Designing a minibinder against a thioesterase domain

A tyrosine, its broad ring carried on a helix, was the most distinctive residue of our site on the target, a thioesterase domain-containing protein. Around it lay hydrophobic side chains, a few acidic ones and a strand available for backbone pairing.

The target sequence: MGLHFTSIEDGHSRCSLEIREGHFNPYGVVHGGVIYSLADTGMGGALYSRLKGDELCSTVEIKIVYFRPVTSGTLTCDSEVIRRGRRLAFTESEIRRGDRLIAKATGTFSIFKADGGLG

The starting binder, 77 residues long: GSIFMPFPPDQIDKVREFIREFKEKHQKDDGKGIELVIYSFKDKNGEPKPFLVIHNSEDDEKAMRKVAKEVAEALKQ

Here is the predicted structure of the unmutated complex.
Amino acid sequence: MGLHFTSIEDGHSRCSLEIREGHFNPYGVVHGGVIYSLADTGMGGALYSRLKGDELCSTVEIKIVYFRPVTSGTLTCDSEVIRRGRRLAFTESEIRRGDRLIAKATGTFSIFKADGGLG
Amino acid sequence: GSIFMPFPPDQIDKVREFIREFKEKHQKDDGKGIELVIYSFKDKNGEPKPFLVIHNSEDDEKAMRKVAKEVAEALKQ
């Protein structure tokens, strides 16, 4: 929680997360699952900007690499659609605290309609 | 994983009501592990652009798609 989007435009998104007590693992470091969720939501938001009419998208796969632990501050997540095909899209995301790179992710998303027409 | 579902801004109250009813209906069962969250942002023209995220930590795609379909049907009314 604490996640909000600051921009979504033309295949790009930025969201941020203010680190708070509920985000920590028992060792006092932000839980990897929190970082994963930030990346997933950010990349999905970027792809949302490229969805047509009645299209939805869902996460197929995310690969994430963690570079640094985080204990405080605000995380920013910049995401980008690399390529959108008819049924699949490839995305990437960078998570930072200030100038420090915390994690980098790539994602594959499927694109479909709520009645299952595309997927 | 998650499903990302755009919806028109003038239907935000219907989506909020769906979420409220969903939580009440599944209060006993913890919503079957499905969480529903609305995100919104303003575009360059200041217009709100909301979307619903349907998340299930166990990646039950069938269950998530069923919820997405139910929301879509509710918004057609």

That tyrosine was target Y48. The binder's first strand paired with target C57 and T59, its second and third strands brought aromatic rings to the site, and its second helix reached target S58 and F112. Every structure and outcome here came from computation, and none was tested at the bench.

1. We began with P50→A in the binder's third strand, where the proline grazed target Y48. Taken on its own, the edit appeared to favor predicted binding strongly, and this became the working design. Alanine also only grazed the tyrosine, so contacts did not explain the gain. Perhaps the strand benefited from losing proline's rigid ring and regaining a backbone NH.

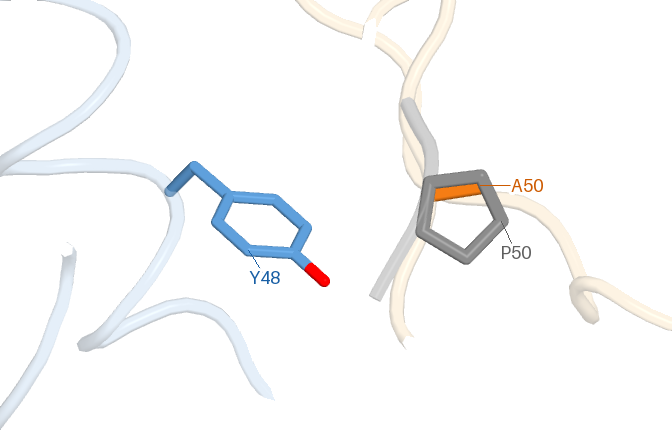
P50→A beside target Y48, with the old side chain gray, the new one orange and the target's residues blue. These views use one predicted model apiece and draw its polar contacts as dashes; the text goes by what most predictions agree on, which may be fewer bonds.

2. Next came S2→E, A50→Q and R65→S. The serine had hydrogen-bonded to target D40, the alanine brushed target Y48, and the arginine rested on target F112. The variant looked like a far worse binder in the prediction and was dropped. Glutamate bonded to target T41 but put its negative charge beside target D40, a plausible penalty. Binder S65 touched target L118 in place of the phenylalanine, which may also have mattered.

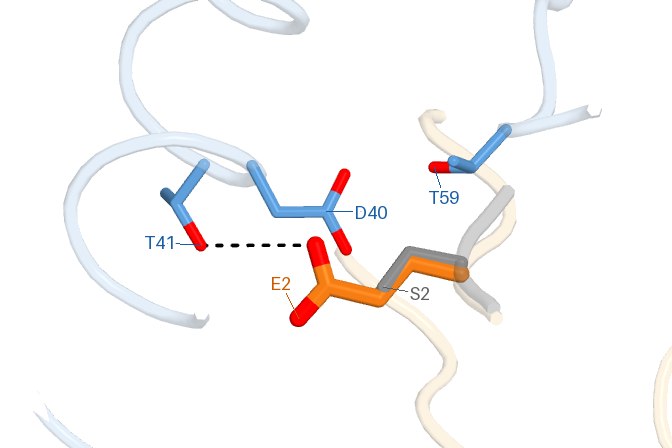
S2→E with target D40, T41 and T59.

3. D30→E lengthened a binder loop residue with no lasting target contact. With it in the binder, predicted affinity held, and the working design stayed as it was. Glutamate kept the charge and likewise found no partner.

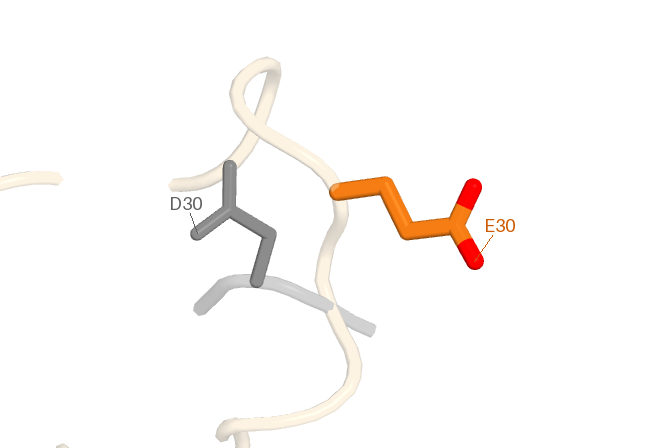
D30→E, with the old binder laid onto the new pose and no target residue near enough to draw.

4. K69→R changed a second-helix lysine that lay against target D115. The affinity prediction showed no real departure from the working design, so lysine stayed. Arginine only skimmed that aspartate, suggesting that the closer contact contributed little.

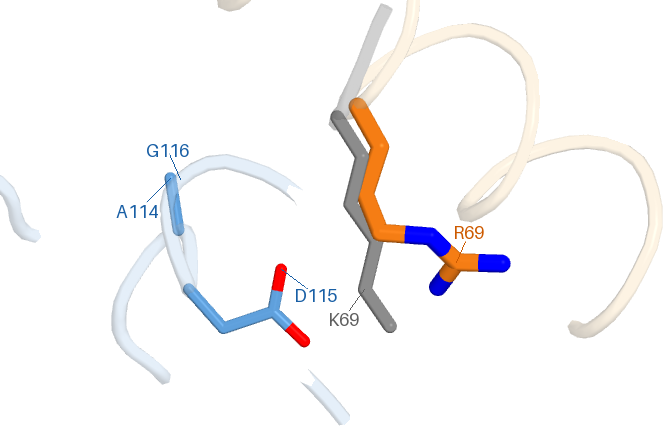
K69→R with target A114, D115 and G116.

5. This design combined A50→G, F51→A and K69→N. The phenylalanine had spanned target F5, I8 and Y48, while the alanine brushed target Y48 and the lysine met target D115. Following these edits, predicted binding was sharply reduced, and none was kept. Glycine and asparagine each gained a hydrogen bond, but binder A51 reached only the tyrosine. Uncovering the hydrophobic patch probably outweighed those bonds.

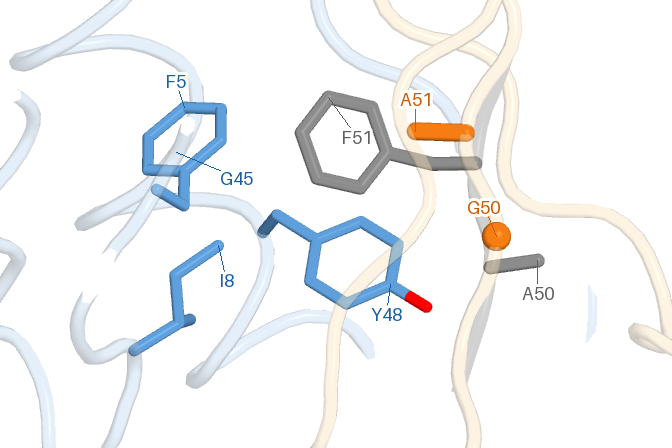
F51→A and A50→G with target F5, I8, G45 and Y48.

6. Then came Y39→F, K49→H and E61→V. Binder Y39 had covered target L3, F5 and T41, the lysine grazed target Y48, and the glutamate hydrogen-bonded to target S58. Taken together, the edits appeared to disfavor predicted binding and were set aside. Phenylalanine kept the same neighbors and histidine bonded to target Y48, but valine lost touch with the target, one possible source of the decline.

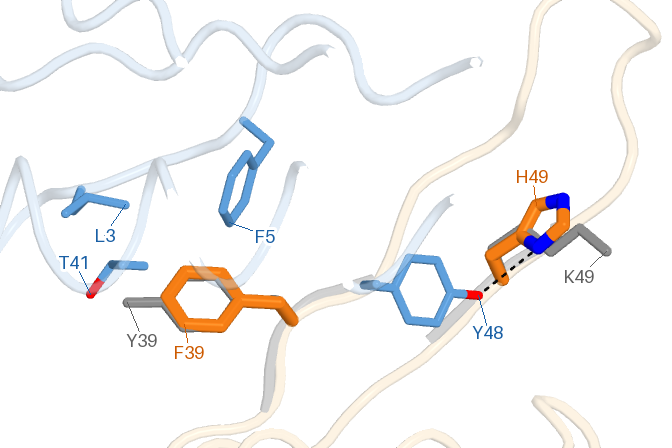
Y39→F and K49→H with target L3, F5, T41 and Y48.

7. S2→M, F4→H and A68→G came together. The serine had bonded to target D40 and T59, the phenylalanine sat among target T41, G44, C57 and F109, and the alanine skimmed target L56 and A114. This variant looked like a much weaker binder by computation and was discarded. It could not be placed reliably on the target, so we could only suspect causes, such as polar histidine in a hydrophobic pocket.

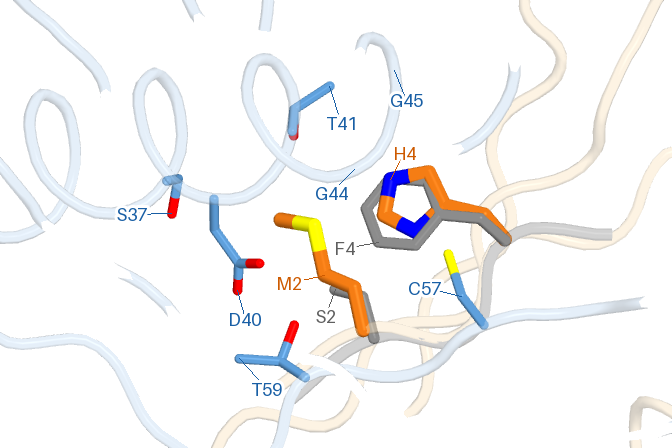
F4→H and S2→M with target residues including D40, T41, G44, C57 and T59.

8. The next edits were M5→L, A72→V and K76→R. The methionine had leaned on target L56, the alanine just reached target A114, and the lysine had no regular partner. With all three in the binder, predicted affinity rose, and this became the working design. Leucine kept its neighbor, the bulkier valine settled against target A114, and arginine formed a salt bridge with target D115. Binder R65 and A68 also gained contact with target L118. A better-seated helix seemed a likely reason, though no edit was isolated.

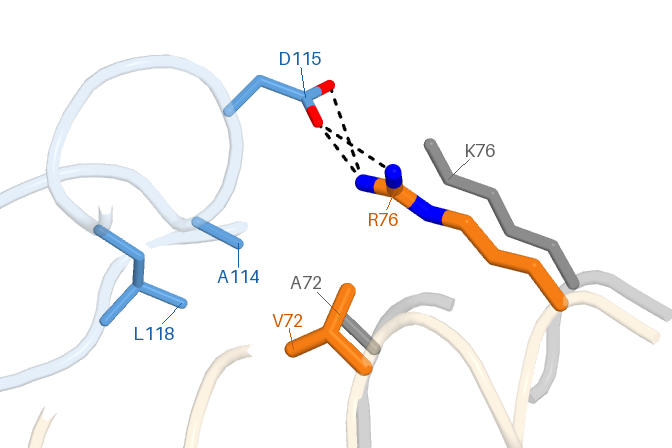
K76→R and A72→V with target A114, D115 and L118.

9. G31→L altered a binder loop glycine that had no stable contact with the target. Computed affinity was about level with the working design, which kept its glycine. Leucine apparently found no target surface to bury itself against.

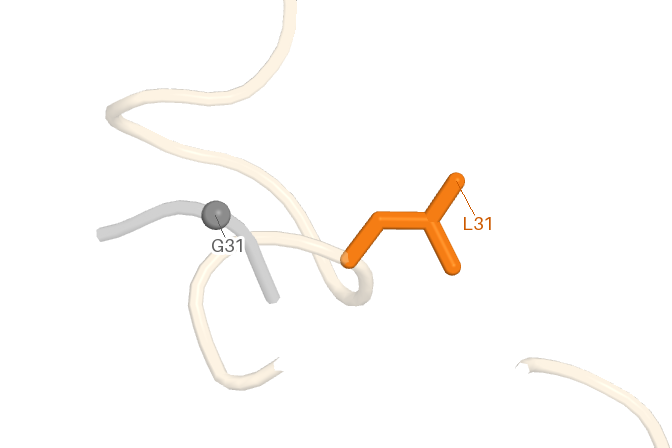
G31→L, with the old binder overlaid on the new pose and no target residue close enough to show.

10. We moved to L5→R, Y39→L and F51→N. The leucine had touched target L56, and the two rings together covered target L3, F5, I8, T41 and Y48. Following these edits, modelled binding was greatly reduced, and the working design stood. The binder shifted: arginine stayed on target L56, the new leucine moved toward target I8 and Y48, and asparagine met only that tyrosine. The smaller side chains probably could not replace two rings.

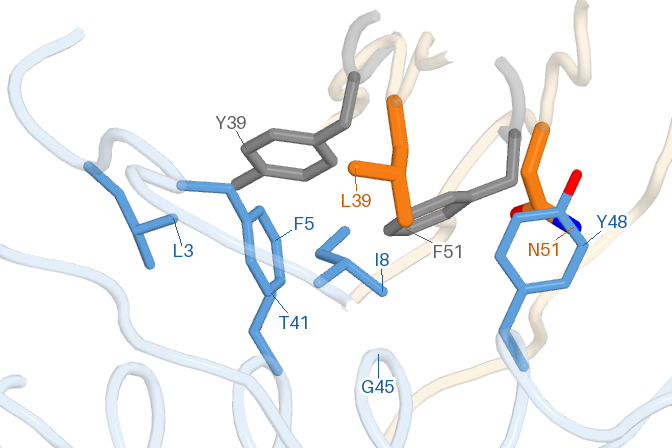
Y39→L and F51→N with target L3, F5, I8, T41, G45 and Y48.

11. This design carried F4→L, L5→Q and F41→Y. Binder F4 had filled the pocket by target F109, the leucine lay on target L56, and binder F41 met target I8 and Y48. As a set, the edits appeared to disfavor computed binding and were not kept. Glutamine and tyrosine retained those neighbors, but binder L4 exchanged target T41 and F109 for Y48, suggesting a less fully occupied pocket. The binder's helix also lost contact with target G117 and L118.

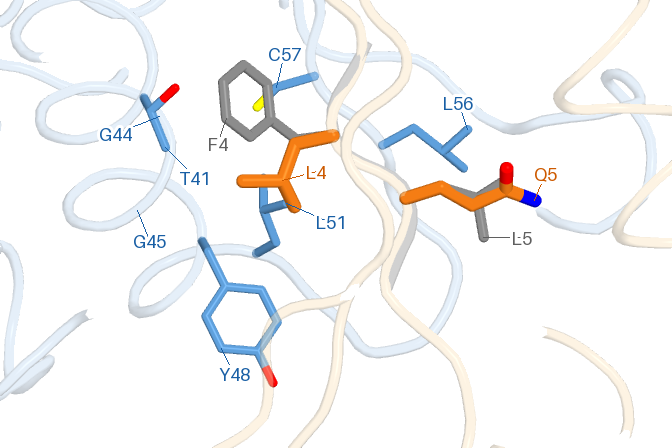
F4→L and L5→Q with target residues including T41, G44, Y48, L56 and C57.

12. Next were F4→S, Y39→Q and R65→V. The phenylalanine had occupied that same pocket, the tyrosine covered target L3, F5 and T41, and the arginine engaged target F112, G117 and L118. The variant looked like a far poorer binder in the prediction and was dropped. No dependable bound arrangement emerged, perhaps because three large contact residues had shrunk at once.

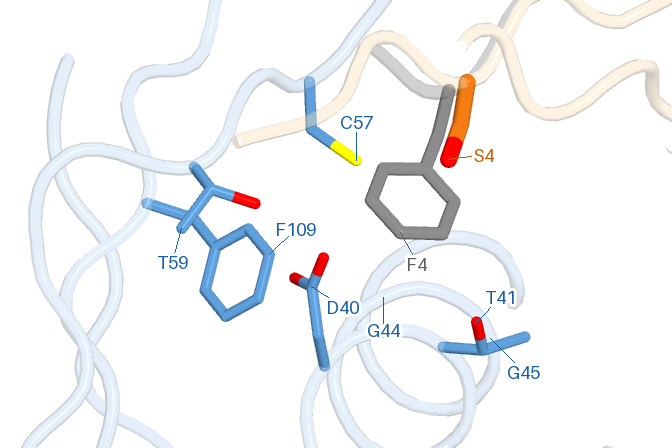
F4→S with target residues including T41, G44, C57 and F109.

13. A74→R changed a second-helix alanine without a persistent target contact. When we put it into the binder, expected affinity held, and alanine was retained. Arginine found no partner either, presumably because this position faced away.

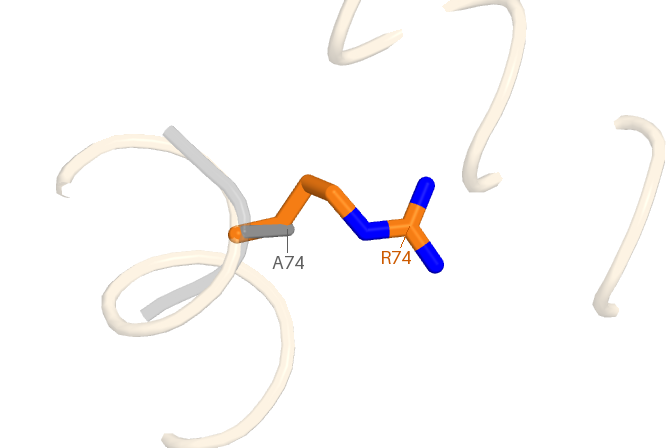
A74→R, with no target residue within drawing range.

14. L5→M, A50→P and R76→K restored three starting residues. The leucine had touched target L56, the alanine grazed target Y48, and the arginine paired with target D115. The affinity prediction showed a steep decline from the working design, which remained in place. Methionine and proline made similar contacts, but that salt bridge vanished, as did one between binder K44 and target D10. Given the first design, proline probably shared the blame.

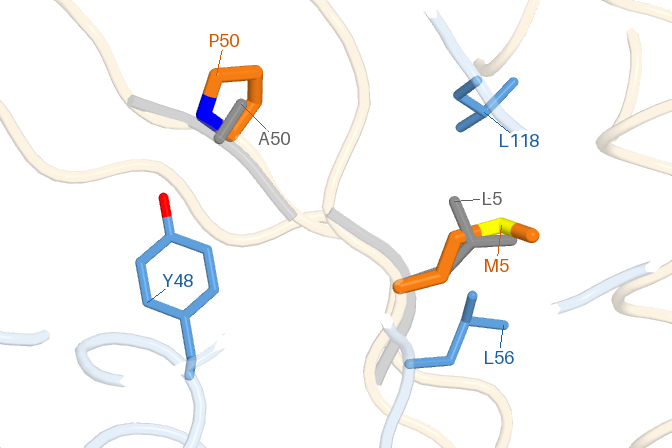
L5→M and A50→P with target Y48, L56 and L118.

15. Then came S2→A, K44→S and R65→V. The serine had bonded to target D40, the lysine paired with target D10, and the arginine engaged target F112, G117 and L118. Following these edits, predicted binding was much reduced, and all were discarded. Alanine preserved the backbone pairing with target T59, the new serine bonded to target E9, and valine kept only target L118. Losing the links to both aspartates, along with arginine's reach, plausibly explained the fall.

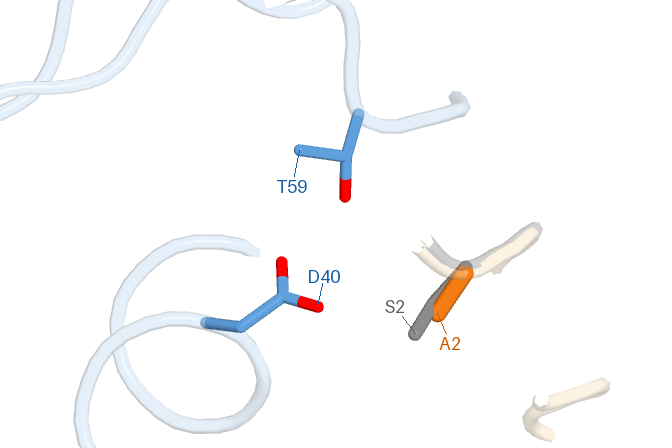
S2→A with target D40 and T59.

16. This design joined I3→W, F4→L and F41→P. The isoleucine had rested on target S58, binder F4 reached target T41 and F109, and binder F41 met target I8 and Y48. Together, the edits appeared to disfavor modelled binding heavily and were left behind. Tryptophan added target L56, F112 and L118, but leucine again missed part of the pocket and proline lost the tyrosine. Proline may also have strained the second strand.

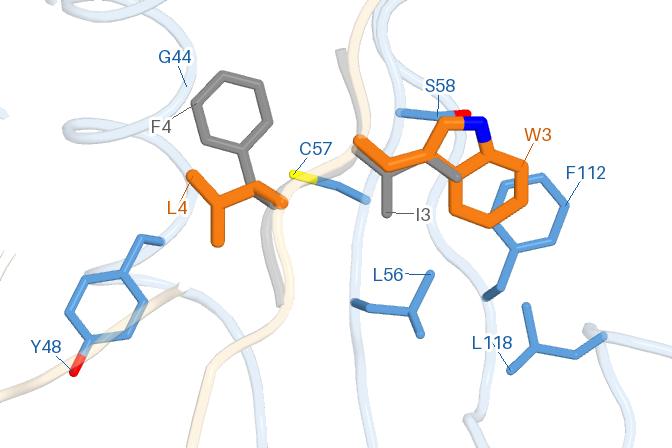
F4→L and I3→W with target G44, Y48, L56, C57, S58, F112 and L118.

17. F51→V, alone, replaced the ring spanning target F5, I8 and Y48. The variant looked like a far worse binder by computation, so phenylalanine stayed. Valine reached only the tyrosine, just as alanine and asparagine had. Being hydrophobic was apparently not enough here without the size to cross the patch.

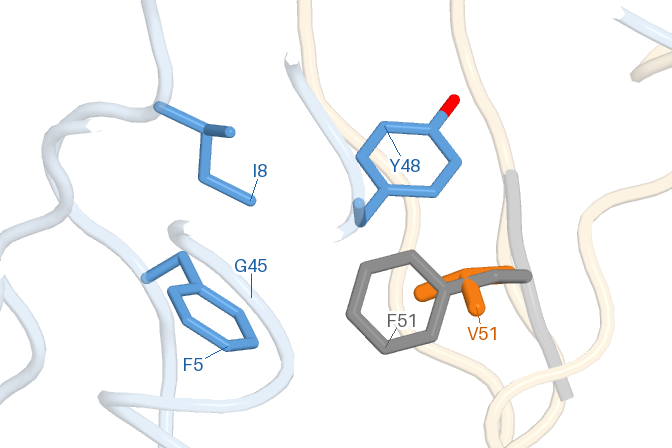
F51→V with target F5, I8, G45 and Y48.

18. I3→D changed the first-strand isoleucine lying against target S58. With it in the binder, predicted affinity fell steeply, and isoleucine was kept. Aspartate hydrogen-bonded to that serine, but the binder's helix lost its contacts with target G117 and L118. A partly buried charge probably cost more than the new bond repaid.

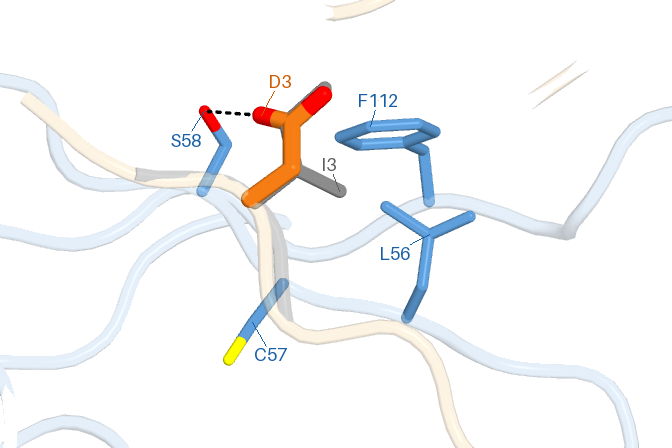
I3→D with target L56, C57, S58 and F112.

19. K42→I, N56→H and S57→K changed three binder residues lacking sustained target contact. The affinity prediction showed little departure from the working design, and they were not adopted. The replacements also stayed out of the interface, the likely reason.

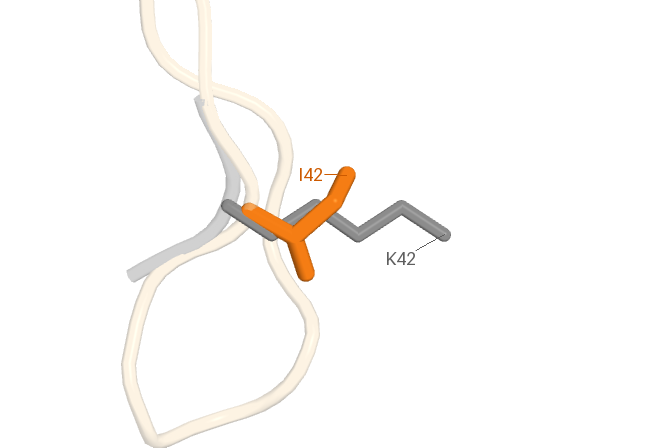
K42→I, with no target residue near enough to appear.

The best overall was design 8, carrying M5→L, P50→A, A72→V and K76→R. It was predicted to bind far better than the starting binder, with a confidently modelled interface.

Its sequence: GSIFLPFPPDQIDKVREFIREFKEKHQKDDGKGIELVIYSFKDKNGEPKAFLVIHNSEDDEKAMRKVAKEVVEALRQ

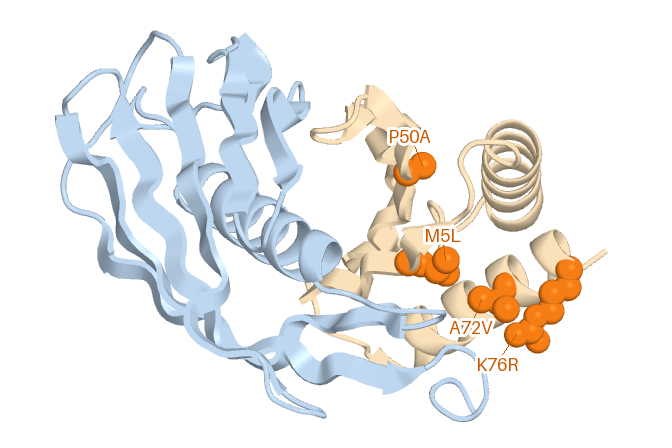
The whole final complex, with the target pale blue, the binder pale orange and side chains differing from the start as orange spheres.

So what did this target want? The predictions favored a first strand paired with target C57 and T59, carrying a small hydrogen-bonding residue at binder position 2, a hydrophobic one at 3 and phenylalanine at 4. They favored aromatic rings at binder positions 39, 41 and 51 across the patch around target F5, I8 and Y48, with alanine rather than proline at binder position 50. At the edges, they favored binder K44 and R76 opposite target D10 and D115, binder E61 bonded to target S58, and binder R65 and V72 against the target's terminal loop.

Single edits supported the preferences at binder positions 3, 50 and 51, while the rest were inferred from contacts and combined edits. The predictions argued against acidic residues at binder positions 2 and 3, prolines in the second and third strands, and smaller replacements for the aromatic rings, even when new hydrogen bonds appeared nearby.